# Pairing a minibinder with an exposed strand of SurE

This site on the bacterial 5'-nucleotidase SurE poses a mixed chemical problem. An exposed strand offers backbone hydrogen bonds, but the loop and helix beside it interleave nonpolar surface with charged side chains. A binder has to cover the first without leaving the second buried and unpaired. All structures and outcomes here are predicted, and none is measured.

Target sequence: MRILLANDDGVSSPGILKWKEHLEKRGHEVWLVAPSQNRSTVGHSLTLHKPLRIQQIHERIYSVSGSPADCVYTATRYILKQEPDLILSGVNRGANLGHDVFYSGTVAAAREGALFGIKSMAVSLCFHFQAAETECYWQSAFTFADEGIDVLLKTDFDPQQTVFNLNVPNTPAEKIKGLRMARQGRREYTNSIDVRTDPRGHAYYWLGGSYQGFEAIENSDCQFVEDGFVSLTPLRLDTTHDEVLKQIKKSRPAY

Starting binder, 63 residues: MVVFKAENGEEWIWISYSVENIVQEGESDDDVYIYRDEDGILKLYEKIDGEETILELEVIFEQ

Backbone model:
């Protein structure tokens, strides 16, 4: 297949470079189009107010001076010259579980692919920090991404309405209990404001939350990953709350 | 979407809709933008670490 590979972590990330090699060894034609620098926490955005630099780094490897979504947009509209069969985003160094998907550039790149009507999946390696690349089980992510790709290719769905999100525990592949279809969970964070003093005695505010775990939701992505499974979640693009819409129209039919 | 080729061989892409939205010289404070000079020639402005670069552009693709 012709595969467009993008990420959040940038064109030099081991997660994307090693994944390109893995997919090519499996006989795919892989085009890597990724941000020139790490674009973590950008969310789903297109850069409309300024021009973006495109650089060819190597054969079928390009950088774009924009967001992960910019990479997918420019790749599909210009760089590839042909529509890809599959769009993959990752492998992200870090989980994208539950509501994290709203802030994830990794998921946003895959979602941009879905907006073009192309089957798309985001892949994340879930680990508790140590920063060391030598502690990343990339092969576990690639093995279960291959299984996730097979699920996508064998499933009848509207590519323009659905993006898939895969989260892989950072453990050796033989210790992973298998792949499970999951619903979107909810991660819990503290609602804390930390008041600090700068060297001149002025107060300043640190807005943040620390991770507190997750809600106990049956068959959630959070629960499956905690239990040692790979989670695969189909996410809809149409976020209309049909039940609330019906309720309002029923009680106030003039709307 | 417009794709430009700079005189140094670099390619630049503007996702926005049309070249008619390109500003005149001095209408932006951004570190990178495209403008038309007083002769109507497309230019790329870029400022990196205080160093300013101006390159002539040509349109090579438009969708």
């Amino acid at each position: 297949m012709r595969i467009l590979l993008a990420n959040d972590d940038g064109v030099s990330s081991p997660g994307i470079l090693k994944w390109k090699e893995h997919l090519e060894k499996r006989g795919h034609e892989v085009w890597l189009v990724a941000p020139s620098q790490n674009r973590s926490t950008v969310g789903h955005s297109l850069t409309l107010h300024k021009p973006l630099r495109i650089q060819q780094i190597h054969e079928r490897i390009y950088s774009v001076s924009g967001s992960p979504a910019d990479c997918v947009y420019t790749a599909t509209r210009y760089i590839l010259k042909q529509e890809p069969d599959l769009i993959l985003s990752g492998v992200n160094r870090g989980a994208n579980l539950g509501h994290d998907v709203f802030y994830s550039g990794t998921v946003a790149a895959a979602r941009e692919g879905a907006l073009f009507g192309i089957k798309s999946m985001a892949v994340s390696l879930c680990f508790h920090f140590q920063a060391a690349e030598t502690e990343c089980y990339w092969q576990s992510a690639f093995t279960f991404a291959d299984e996730g790709i097979d699920v996508l290719l064998k499933t009848d769905f509207d590519p323009q309405q659905t993006v898939f999100n895969l989260n892989v525990p950072n453990t050796p592949a033989e210790k992973i209990k298998g792949l499970r279809m999951a619903r979107q969970g909810r991660r819990e964070y503290t609602n804390s404001i930390d008041v600090r003093t700068d060297p001149r005695g002025h107060a300043y505010y640190w807005l943040g939350g620390s991770y507190q775990g997750f809600e106990a939701i049956e068959n959630s992505d959070c629960q499956f990953v905690e239990d040692g499974f790979v989670s695969l979640t189909p996410l809809r693009l149409d976020t209309t709350h049909d039940e609330v819409l019906k309720q309002i129209k029923k009680s106030r039919p003039a709307y | 979407m417009v794709v430009f080729k700079a005189e140094n061989g670099e390619e630049w892409i503007w996702i926005s809709y049309s070249v008619e939205n390109i500003v005149q010289e001095g209408e932006s404070d951004d570190d990178v933008y495209i403008y038309r000079d007083e002769d109507g020639i497309l230019k790329l402005y870029e400022k990196i670490d205080g160093e300013e670069t101006i390159l002539e552009l040509e349109v090579i693709f438009e969708q």

The binder's second strand pairs with the target through backbone hydrogen bonds, from binder E11 to target I54 and from binder I13 to target L52. Each design carries script-chosen mutations in the binder and is compared with the working design, the best one so far.

## The paired strand and its flanks

Design 1 changes E to Q at position 10, I to M at position 15 and L to F at position 44. E10 forms a salt bridge with target R53, I15 nestles among target L48, D70, Y73 and T74, and L44 grazes target P51. Predicted binding after these mutations is much weaker. Q10 keeps only a hydrogen bond to R53, M15 trades T74 for target T47, and F44 rests on P51. The lost charge pair and shifted packing may both contribute.

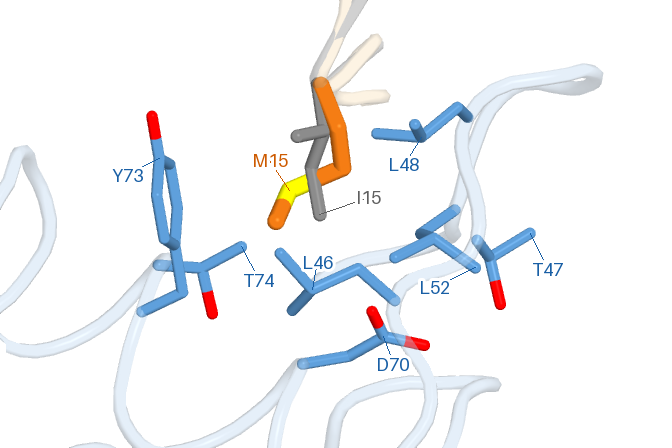
I to M at position 15 near target L48, D70, Y73 and T74, with the old side chain gray, the new one orange and target residues blue. Throughout, dashed lines are the polar contacts of just the one model drawn; the text follows the consensus of the predictions, so the two can differ.

Design 2 changes M to R at position 1, E to L at position 46 and F to Y at position 61. M1 lies against target Y73 and R77, E46 pairs with target R53, and F61 meets target Y78. This combination weakens predicted binding. R1 hydrogen-bonds to Y73 and Y61 to the R77 backbone, but L46 loses steady contact and binder I15 leaves target D70 and T74. Those losses, with repulsion between R1 and R77, probably outweigh the new bonds.

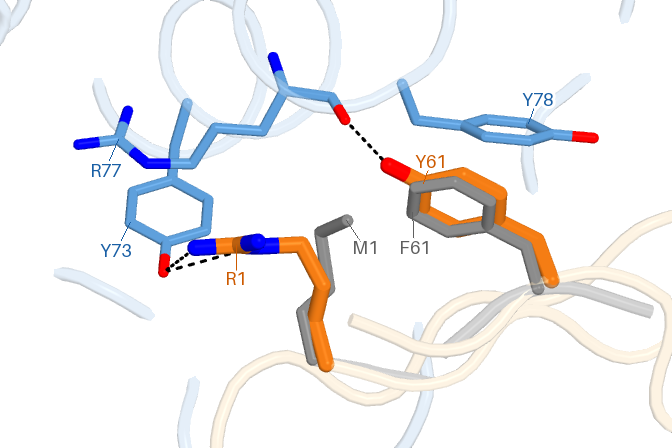
M to R at position 1 and F to Y at position 61, with target Y73, R77 and Y78.

Design 3 changes E to I at position 10, E to G at position 11 and E to N at position 46. E10 and E46 pair with target R53, while E11 supplements its strand pairing with a hydrogen bond to target Y78. Of the two, the working design is by far the better predicted binder. The variant cannot be placed reliably, plausibly because R53 loses its acidic partners and glycine loosens the strand.

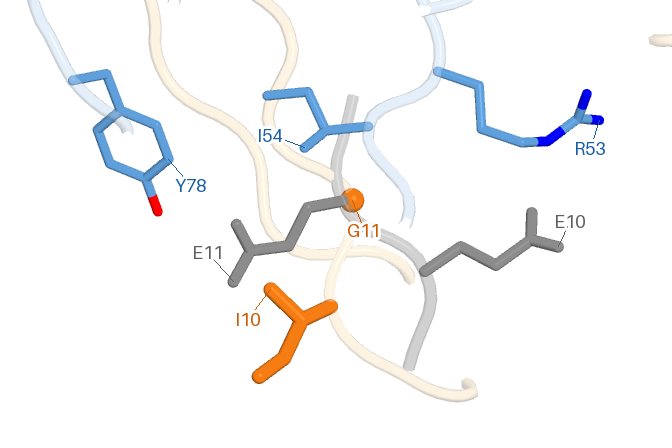
E to I at position 10 and E to G at position 11, overlaid on the earlier pose beside target R53, I54 and Y78.

Design 4 changes V to L at position 3, E to Q at position 10 and S to V at position 16. V3 contacts target Y78, E10 pairs with target R53, and S16 brushes target L48. Given these mutations, modelled binding drops. L3 still meets Y78 and V16 settles against L48, but neither Q10 nor binder E46 forms a salt bridge with R53. Binder I13 exchanges target L52 for Y78, which binder F61 releases. Weaker charge pairing is again a likely contributor.

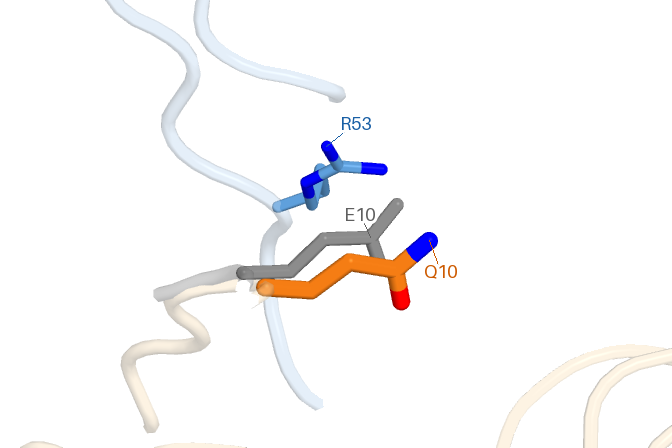
E to Q at position 10 beside target R53.

## The target loop from L48 to P51

Design 5 changes E to N at position 11, I to R at position 15 and V to R at position 32. E11 bonds to target I54 and Y78, I15 sits between target L48 and the helix, and V32 touches target K50. Binding after these mutations is predicted to be much weaker. No dependable arrangement emerges, and arginine may suit neither the largely nonpolar seat of I15 nor the positive charge of K50.

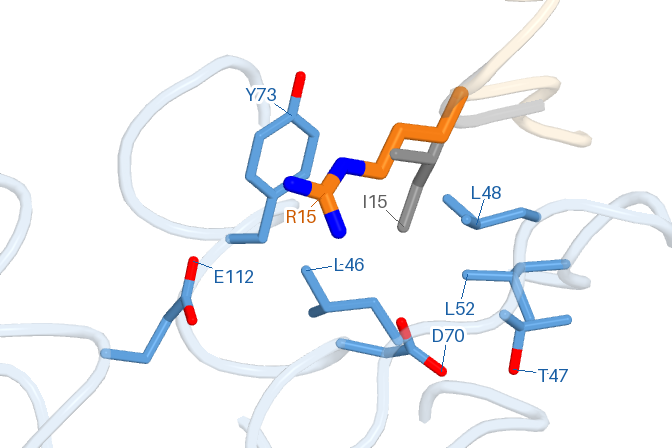
I to R at position 15 among target L48, L52, D70 and Y73.

Design 6 changes W to Y at position 12, W to L at position 14 and E to Q at position 46. W12 covers target P51, L52 and R53, and E46 pairs with R53. W14 spans target H49 to P51 and hydrogen-bonds to the target L48 backbone. These mutations weaken computed binding. Y12 retains only R53, L14 loses H49 and the hydrogen bond, and Q46 has no lasting contact. The smaller side chains appear to cover this surface less well.

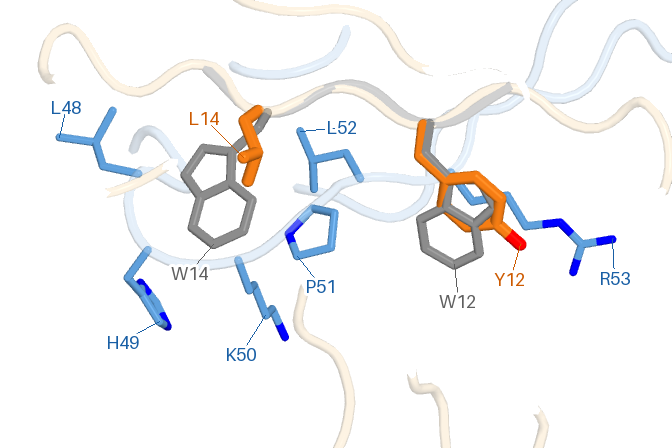
W to Y at position 12 and W to L at position 14, along target L48 to R53.

## The helix face and the surroundings of R53

Design 7 changes M to V at position 1, D to E at position 30 and I to E at position 48. M1 contacts target Y73 and R77, while D30 and I48 only skim target H49 and R53, respectively. The better predicted binder of the two is the variant, which becomes the working design. V1 keeps the same partners, E30 lies against H49, and binder I13 gains target Y78. The longer reach of E30 may help, as may the charge of E48 near R53, although that contact remains marginal.

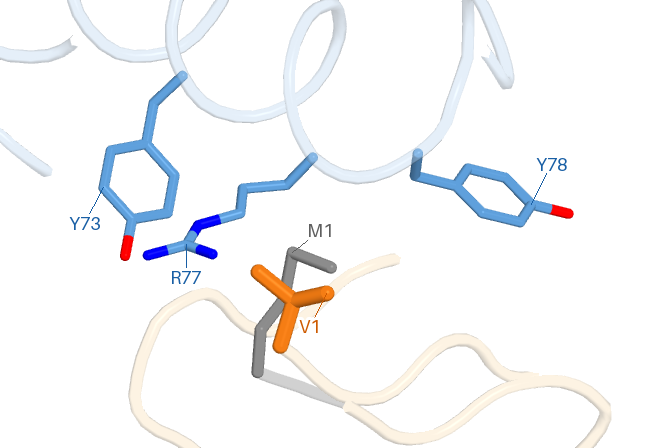
M to V at position 1 with target Y73, R77 and Y78.

Design 8 changes V to D at position 3, E to D at position 10 and E to R at position 46. V3 rests on target Y78, and the glutamates pair with target R53. Predicted binding falls sharply. The variant's placement is uncertain, but the chemistry suggests several costs: a charge against an aromatic ring, a shorter acid, and an arginine facing R53.

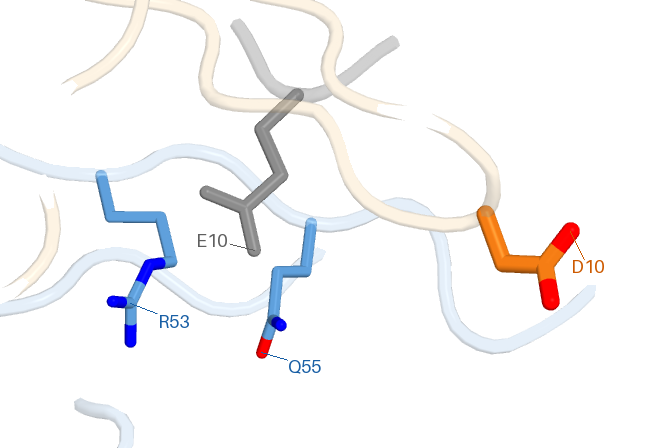
E to D at position 10, overlaid on the earlier pose beside target R53 and Q55.

Design 9 changes V to K at position 3, S to K at position 16 and V to D at position 32. In the working design, V3 meets target Y78, S16 touches target L48 and bonds to its backbone, and V32 contacts target P51. Expected binding after these mutations is far weaker. No trustworthy complex is obtained, perhaps because charged groups are costly to bury where small neutral ones fit.

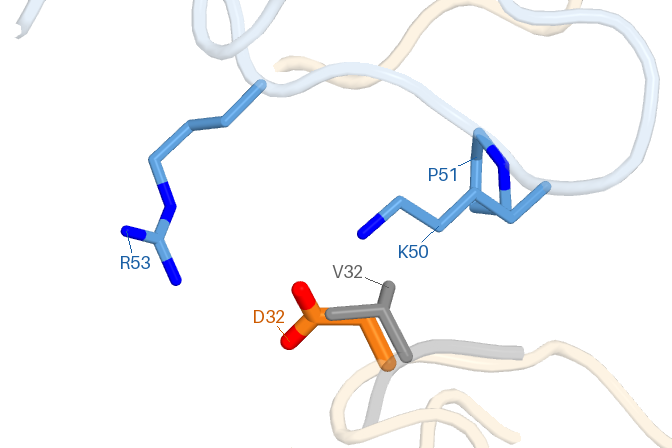
V to D at position 32 near target K50, P51 and R53.

Design 10 changes E to D at position 10, E to R at position 11 and I to M at position 60. E10 pairs with target R53, E11 bonds to target I54 and Y78, and I60 grazes Y78. The set greatly weakens predicted binding. The new contacts cannot be assigned, though a shorter acid and a reversed charge near R53 are plausible causes.

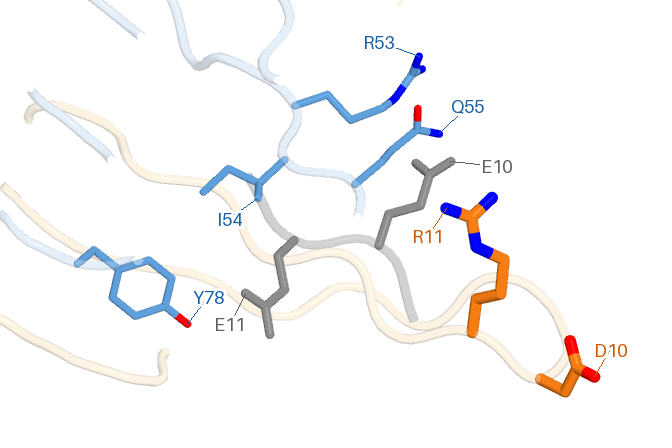
E to D at position 10 and E to R at position 11, overlaid on the earlier pose beside target R53, I54, Q55 and Y78.

## The rim of the interface

Design 11 changes V to M at position 1, Y to Q at position 17 and Y to F at position 33. V1 contacts target Y73 and R77, Y17 has no regular partner, and Y33 skims target P51. Of the two, the variant is predicted to bind better, and it is carried forward. M1 rests on R77, Q17 and F33 add no contact, and binder I13 and I15 lose target Y78 and D70, respectively. The contacts do not explain the gain.

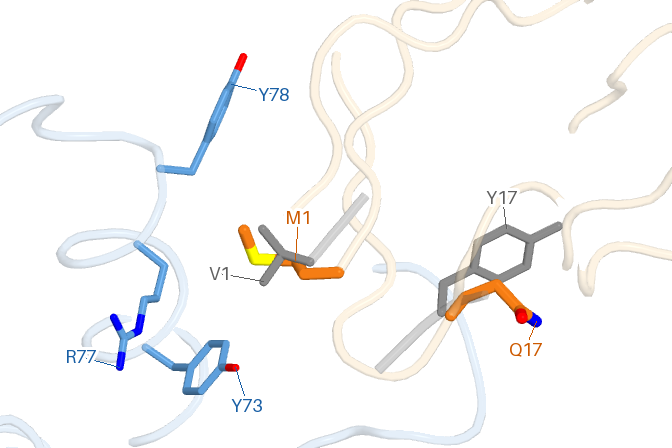
V to M at position 1 and Y to Q at position 17, with target Y73, R77 and Y78.

Design 12 changes S to G at position 16, S to T at position 18 and G to P at position 26. Of these loop residues, only S16 engages the target, through packing and a hydrogen bond at L48. Modelled binding rises, and this becomes the working design. G16 scarcely reaches L48, and T18 and P26 stay off the interface. Elsewhere, binder M1 and I15 regain target Y73 and D70, and binder E30 hydrogen-bonds to target H49. Altered loop geometry may seat the binder better.

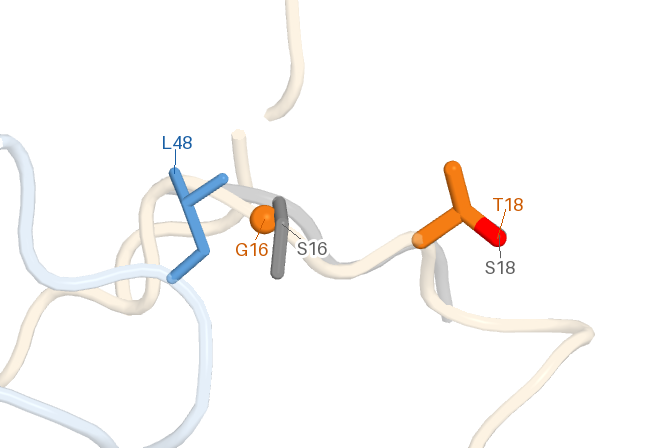
S to G at position 16 and S to T at position 18, with target L48.

## The nonpolar centre and its neighbours

Design 13 changes I to F at position 13, W to V at position 14 and I to F at position 34. I13 lies against target L52, I54 and T74, W14 holds the target loop from L48 to P51, and I34 meets P51. Predicted binding after these mutations is weaker. F13 adds target V64, F34 keeps P51, and binder I15 gains a backbone bond to target H49 while leaving D70 and T74. V14 gives up P51 and the L48 bond, and binder E30 loses its bond to H49. The losses probably outweigh the additions.

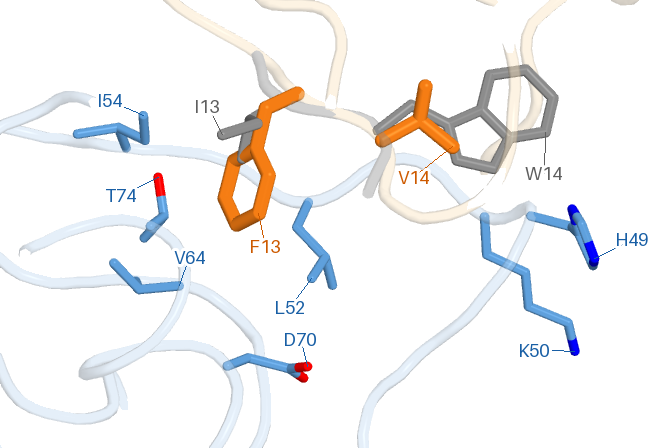
I to F at position 13 and W to V at position 14, with target H49, K50, L52, I54, V64 and T74.

Design 14 changes M to L at position 1, I to V at position 15 and E to D at position 46. M1 contacts target Y73 and R77, I15 contacts target L48, D70, Y73 and T74, and E46 pairs with target R53. These mutations leave predicted binding about as it is, and they are not kept. L1 retains R77, V15 retains L48 and Y73, and D46 loses the salt bridge. Binder E48, which pairs with R53 in the working design, may compensate.

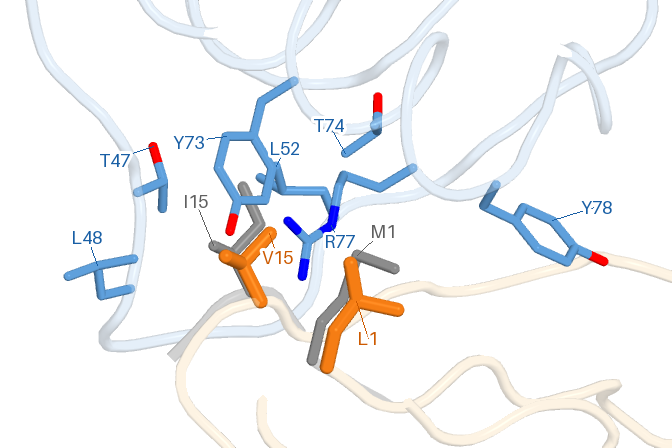
M to L at position 1 and I to V at position 15, with target L48, Y73, T74 and R77.

Design 15 changes W to P at position 14, I to T at position 60 and Q to D at position 63. W14 covers the target loop, while I60 and Q63 brush target Y78 and R77, respectively. The working design is much the better predicted binder of the two. P14 only grazes target P51, T60 and D63 make no stable contact, and binder I13 loses its packing against target L52, among other shifts. Replacing a broad indole with a strand-distorting proline is the likeliest cause.

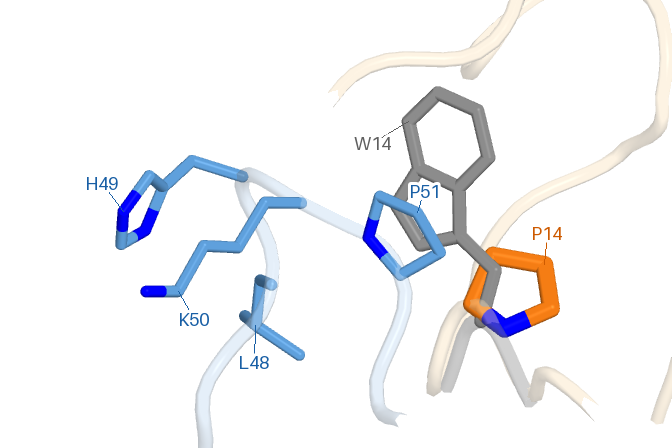
W to P at position 14 beside target L48, H49, K50 and P51.

Design 16 changes K to R at position 5, Q to E at position 17 and F to Y at position 33. K5 and Q17 have no consistent target partner, and F33 skims target P51. Computed binding stays about level, so the working design is retained. The new side chains are just as peripheral, which probably explains the lack of effect.

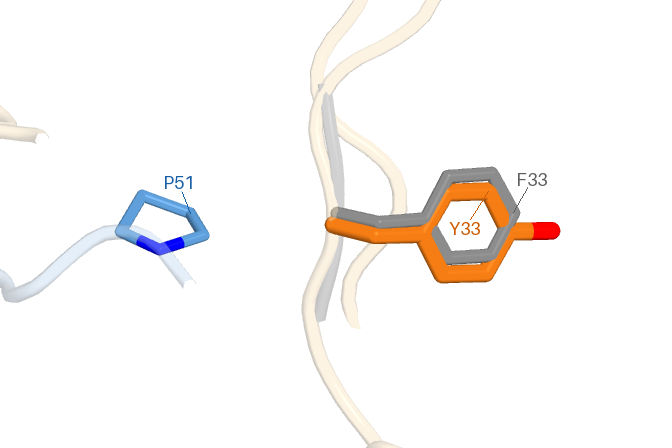
F to Y at position 33 near target P51.

## The whole interface

Design 12 is the best overall, with predicted binding far stronger than at the start. It carries E30 and E48 from design 7, Q17 and F33 from design 11, and its own G16, T18 and P26. Position 1 is again methionine.

Final binder: MVVFKAENGEEWIWIGQTVENIVQEPESDEDVFIYRDEDGILKLYEKEDGEETILELEVIFEQ

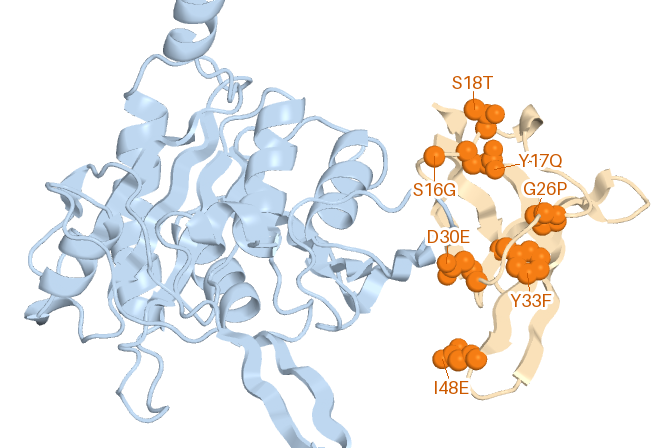
The final complex, with the target pale blue, the binder pale orange and side chains that differ from the start as orange spheres.

Because every design combines mutations, preferences at single positions are inferences. The predictions favor an intact binder strand at positions 11 to 14, with tryptophans at 12 and 14 over the surface around target P51 and aliphatic side chains at 13 and 15 against the helix. They also favor nonpolar residues at binder positions 1, 3 and 61, facing target Y73, R77 and Y78, and at 34, facing P51.

Around this centre, they favor glutamates at binder positions 10, 46 and 48 for target R53, at 11 for target Y78, and at 30 for target H49 and K50. Conservative mutations at 1, 15 and 46 appear tolerable, and the binder's loops are worth varying. The predictions disfavor shortening or neutralizing E10, shrinking W14, putting glycine or proline in the paired strand, adding charge at nonpolar contacts, and placing positive side chains near target K50, R53 or R77.